# A minibinder on the helical face of a Roseateles DUF2218 protein

The binder covers a mostly helical surface of a DUF2218 domain-containing protein from unclassified Roseateles. Aromatic and aliphatic side chains lie there among lysines, arginines and glutamates, with loops and a little strand completing the site. All structures and binding outcomes here are predictions, with no measurements behind them.

Target sequence: MLKSQASVATPMAEQFLFKLAKHFAKKIPVQQESHQAQLRFEFGDCRMSIAGEGESLALVFDCETPDAATQQRLHWVLDAHLELLTRREPLRPVWRALES

Starting binder: DEDEDEDEIERLLDIIEQILVEGGDDDDEFDRAMDLADRIVDIARANNLEAALRRLIDRVLRRLESSDDPRERRAARDFRAMARFMLTWYRAFQ

Structure prediction before any mutation:
Amino acid sequence: MLKSQASVATPMAEQFLFKLAKHFAKKIPVQQESHQAQLRFEFGDCRMSIAGEGESLALVFDCETPDAATQQRLHWVLDAHLELLTRREPLRPVWRALES
Amino acid sequence: DEDEDEDEIERLLDIIEQILVEGGDDDDEFDRAMDLADRIVDIARANNLEAALRRLIDRVLRRLESSDDPRERRAARDFRAMARFMLTWYRAFQ
């Protein structure tokens, strides 16, 4: 399993988590709590969580996929959704691979 | 038939275009546009209409980008993001 993470610093982190979870729940299993949601794609998993506070508030994505092709696919899906959510003040996730 | 499914996709894309031109800054209206985009992807996937979806998307983008109306030119940015969303979503579950 390959792991990757991105962190998006924004005062809107909670609102973005809620909107993303609501949207994905129409198509995939989603387990949502107040500050965390698990997205269960057929090709991988992503956990969204809130980190930090005040000026360091961020929406964090932790992804786990079986290979590099599915990792890229999951990143593309998340990038496209974030592009829409951050259209007013563009923020792009910067993905980094983690040790598997 | 195929023509009916393509006509429905085109109709829904036109509604999305209208939302983005008229109410793109309104979060509730933008959420409505995202719901319509989900429906477009469902229709396109059920009927193997990726090529038609791309063609119809390109037609709307070209119309918005060439417009003399600054609202339509601004909406082109949002529509391009919406198009990328639809095409990535289409391919995500192949």

Each variant is compared with the template, the best design so far. Swaps always concern the binder, and target residues are identified as such.

## 1. F85→M

F85, in binder helix 4, rests against target H23, H81 and L84. With methionine, the modelled interaction gets much stronger, and this variant becomes the template.

M85 keeps target H81 and L84 but leaves H23. Nearby, binder W89 trades target F24 and H81 for I28. A slimmer, flexible side chain may let the helix settle more comfortably.

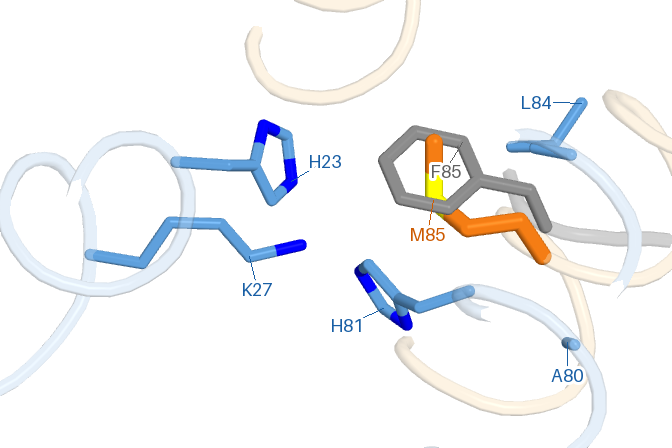
F85→M near target H23, H81 and L84, with the old side chain gray, the new one orange and target residues blue. The close-ups each come from a single predicted structure, whose polar contacts are dashed; the description keeps to bonds found in a majority of the models.

## 2. A81→P

A81, also in helix 4, touches target E83 and L84. Proline ranks worse and is dropped.

Both contacts persist, although binder G24 loses a backbone hydrogen bond to target R87. Proline lacks an amide hydrogen and probably strains the helix.

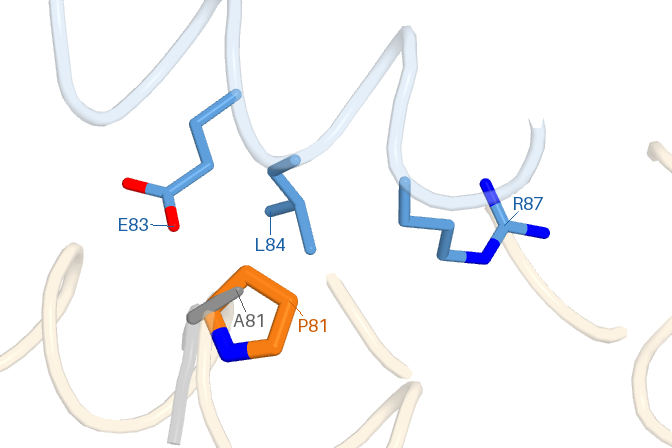
A81→P beside target E83, L84 and R87.

## 3. D25→E

The binder's loop residue D25 forms a salt bridge with target R88. Lengthening it is predicted to be tolerated, without gain, so D25 stays.

E25 meets that arginine through a backbone hydrogen bond instead. Binder D27 gains a bridge to it while binder D78 loses one, changes that plausibly cancel.

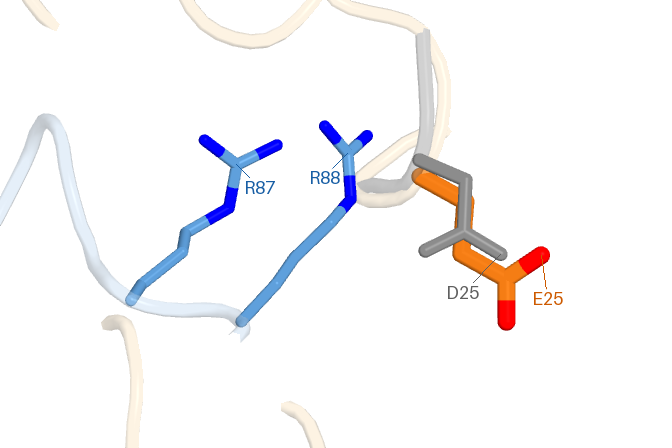
D25→E beside target R87 and R88.

## 4. M34→K/D35→E/Q94→A

In helix 2, M34 lies against target H23 and L84, and D35 pairs with target K26. Terminal Q94 has a backbone hydrogen bond to target R73. The variant comes out far behind in the prediction and is discarded.

E35 keeps its salt bridge, but K34 only grazes target L84, and A94 hardly reaches target R73. Putting a charge in place of nonpolar packing at position 34 is a likely cost, though the swaps are not separated here.

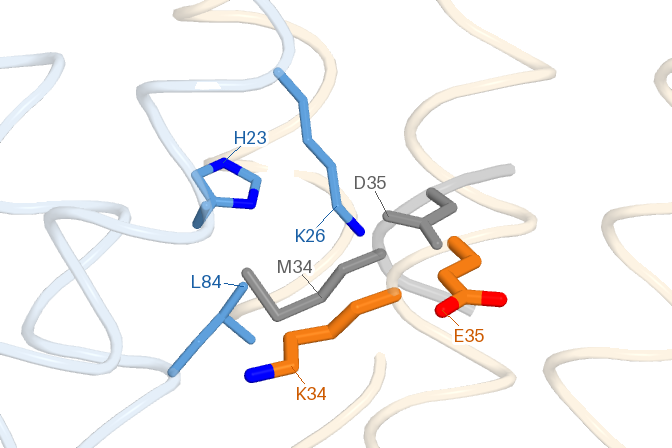
M34→K/D35→E with target H23, K26 and L84.

## 5. M34→S

Here M34, the partner of target H23 and L84, changes alone. The modelled interaction gets weaker, and methionine stays.

Serine scarcely reaches either residue, suggesting that this position needs a long nonpolar side chain to span the gap.

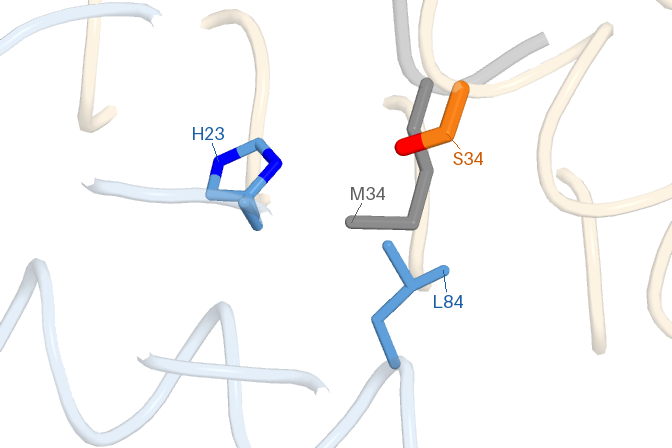
M34→S opposite target H23 and L84.

## 6. F30→L

F30, in helix 2, leans on target L84 and R87. Leucine is predicted to be advantageous and joins the template.

L30 keeps both partners, and binder D25 now nestles against target R88. The smaller hydrophobic group may give the neighbouring loop room to approach.

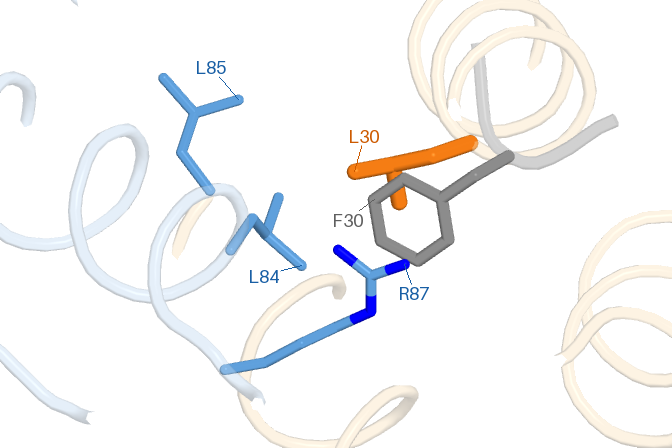
F30→L near target L84, L85 and R87.

## 7. D27→E/A81→L/R91→M

D27, in helix 2, pairs with target K19. In helix 4, A81 touches target E83 and L84, while R91 skims target R73. The combination ranks better, and all three swaps are carried forward.

E27 bridges both K19 and R87 of the target, and L81 adds that same arginine to its contacts. M91 remains peripheral but removes a positive charge near target R73. Longer reach, fuller packing and reduced repulsion could each contribute, and none can be credited alone.

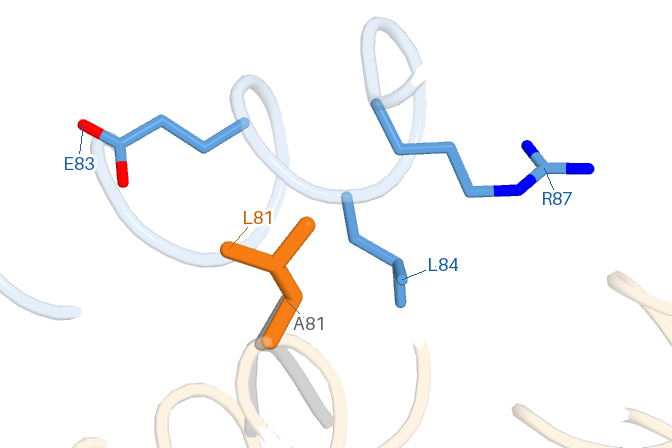
A81→L with target E83, L84 and R87.

## 8. G24→P

G24, in the binder loop, makes glancing contact with target R87 and R88. Proline comes out level in the prediction and is not kept.

P24 makes backbone hydrogen bonds to both arginines. These contacts do not explain the lack of gain.

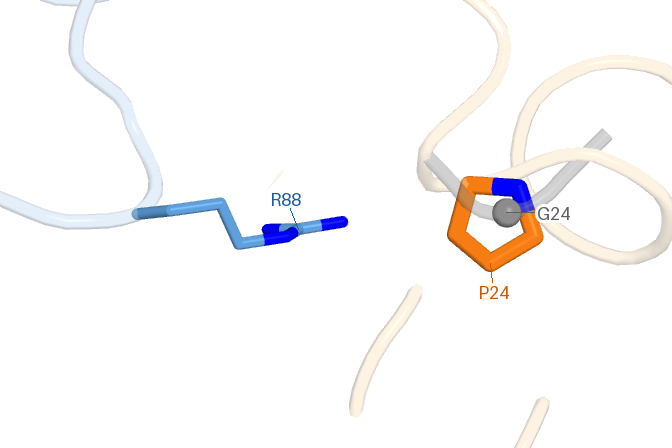
G24→P beside target R88.

## 9. T88→A

T88, in helix 4, sits against target W76 and V77. Alanine ranks about the same, leaving the template unchanged.

A88 retains both contacts, so the threonine hydroxyl appears dispensable.

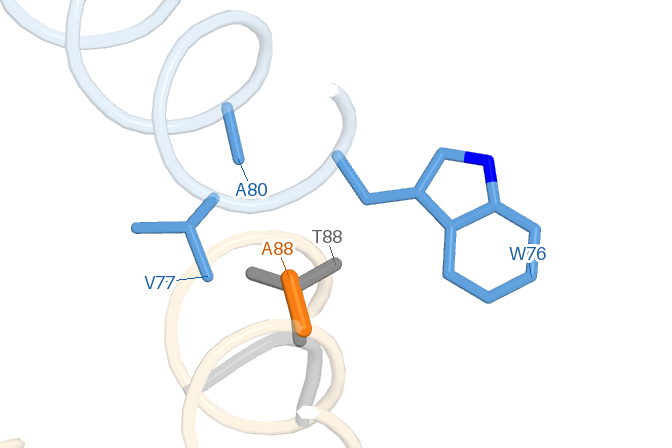
T88→A near target W76, V77 and A80.

## 10. D35→Q

D35 lies along target K26 and forms a salt bridge with it. The uncharged amide is predicted to be tolerated but is not adopted.

Q35 still touches the lysine, without the ion pair. That bridge may be worth little, as is common where water competes for the charges.

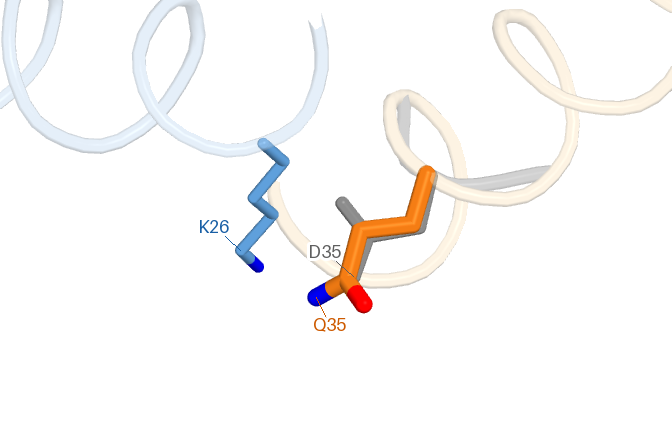
D35→Q beside target K26.

## 11. A92→E

A92, near the end of helix 4, touches target F43. Glutamate is predicted to be damaging, so alanine remains.

E92 contacts target R73 and W76 instead, with a salt bridge and backbone hydrogen bond to the arginine. Meanwhile, binder W89 loses target I28 and F43. The new polar contacts apparently fail to repay the lost nonpolar packing.

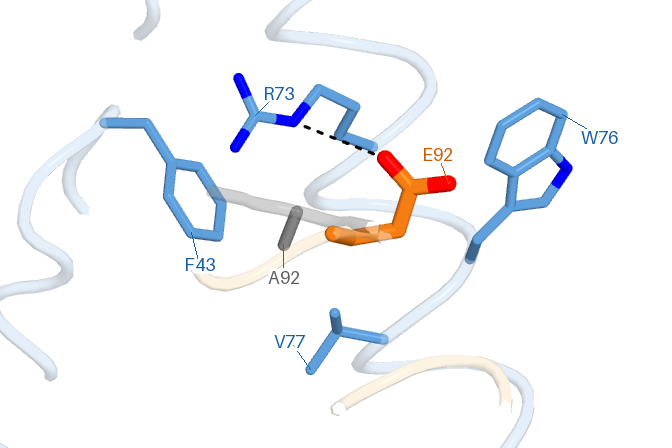
A92→E among target F43, R73, W76 and V77.

## 12. D25→E

This swap returns on the newer template, where D25 still pairs with target R88. The modelled interaction is essentially unchanged, and D25 stays.

This time E25 preserves the salt bridge, suggesting that the loop accommodates either acid.

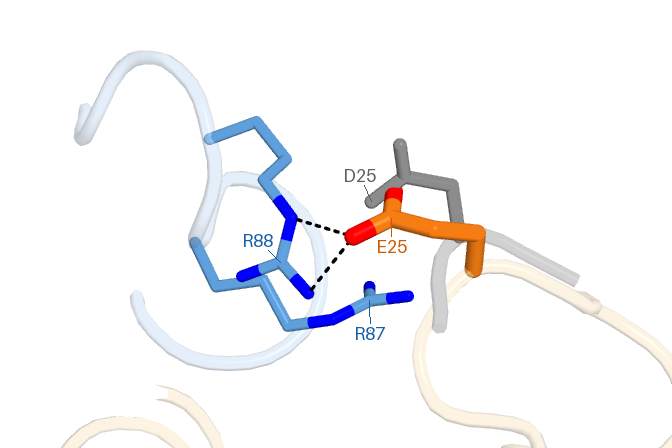
D25→E with target R87 and R88.

## 13. W89→R

W89, in helix 4, is surrounded by target K27, I28, F41, F43 and V77. Arginine ranks far worse and is rejected.

Of those partners, R89 retains only the lysine, which carries the same charge. Removing a broad ring from a hydrophobic pocket and adding repulsion probably accounts for the large loss.

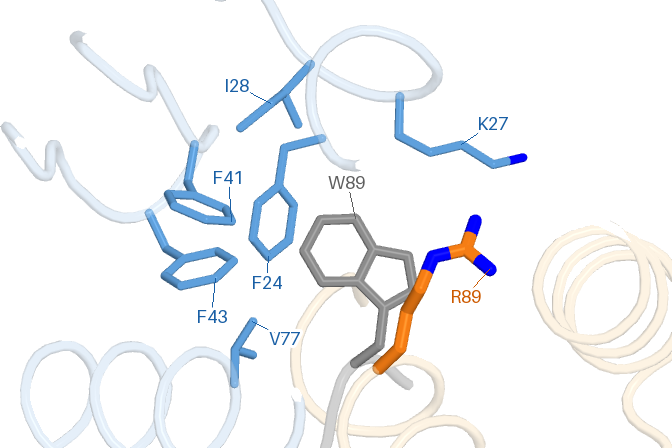
W89→R among target F24, K27, I28, F41, F43 and V77.

## 14. F93→G

F93 ends helix 4 against target E42 and F43. Glycine finishes about even in the prediction, and the template stands.

G93 has no lasting contact with the target, so the ring seems to add little at this edge of the site.

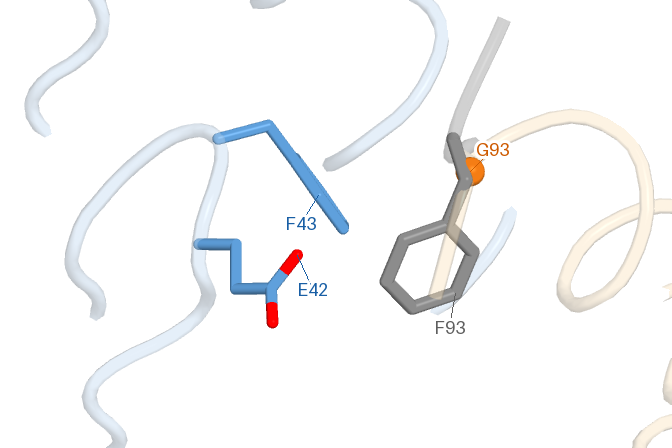
F93→G near target E42 and F43.

## 15. D1→N/L20→F/T88→S

Terminal D1 and helix 1 residue L20 have no regular target partners, whereas T88 meets target W76 and V77. Together the swaps are predicted to be tolerated, but none is retained.

N1 and F20 stay off the interface, and S88 keeps both partners. As with alanine, a small side chain seems sufficient there.

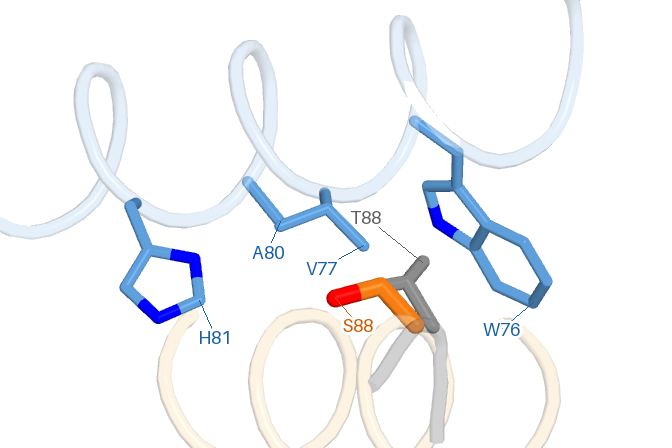
T88→S near target W76, V77, A80 and H81.

## 16. L20→F/G23→Q/F93→L

L20 and G23, in helix 1, make no persistent target contact, while F93 touches target E42 and F43. The variant ranks alongside the template and does not replace it.

F20 just brushes target L84, Q23 finds no partner, and L93 keeps only target F43. This fits an undemanding role for position 93.

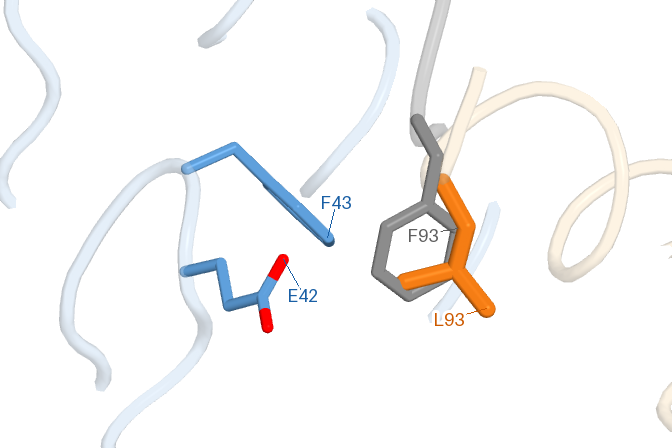
F93→L beside target E42 and F43.

## 17. D31→E

D31, in helix 2, forms a salt bridge with target K26. The modelled interaction holds steady with glutamate, so aspartate stays.

E31 reaches target K22 as well. The extra pairing may be offset by the cost of ordering a longer side chain.

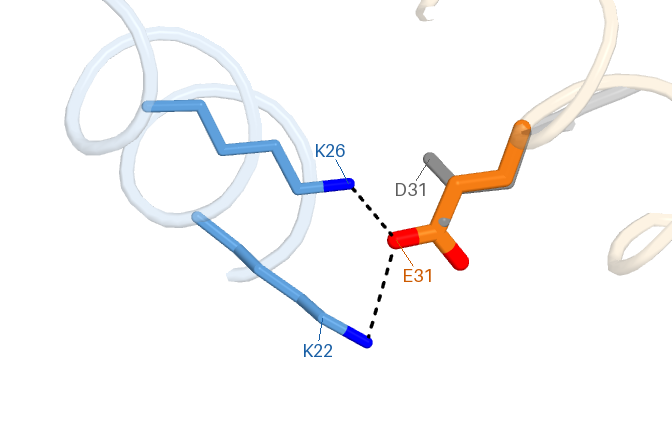
D31→E with target K22 and K26.

## What the target asks of a binder

The best design is variant 7, carrying D27→E/F30→L/A81→L/F85→M/R91→M relative to the start. It ranks far better than the starting binder, and its interface is predicted with confidence.

Final binder: DEDEDEDEIERLLDIIEQILVEGGDDEDELDRAMDLADRIVDIARANNLEAALRRLIDRVLRRLESSDDPRERRAARDFRLMARMMLTWYMAFQ

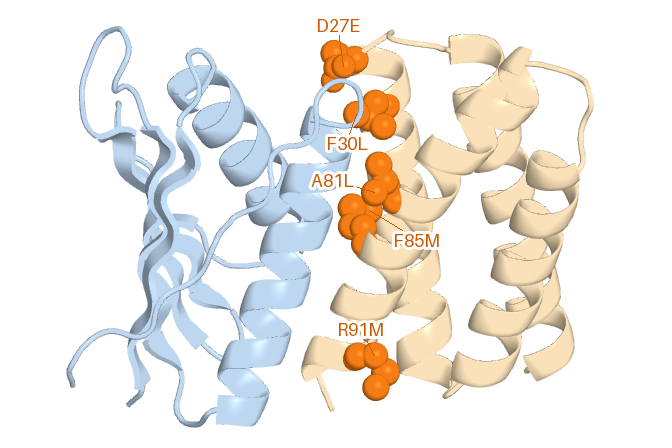
The final complex, with the target pale blue, the binder pale orange and side chains that differ from the start as orange spheres.

The predictions favor a nonpolar core presented by binder helices 2 and 4. Position 89 calls for a large aromatic, here tryptophan, against target I28, F41, F43 and V77, with a small alanine nearby at 92. Binder L30, M34, L81, M82 and M85 gather around target L84. Fit seems to matter more than bulk: leucine at 30 and methionine at 85 each outrank phenylalanine, yet serine at 34 falls short.

Around this core, the favored design sets acids at binder positions 25, 27, 31, 35, 38 and 78 against the target's lysines and arginines. Lengthening the acid at 25 or 31, or neutralizing 35, changes little in the prediction, and positions 88 and 93 accept smaller residues. The predictions disfavor proline at 81, a short polar residue at 34, and charges that displace nonpolar packing at 89, 92 and probably 34, even when a new salt bridge forms.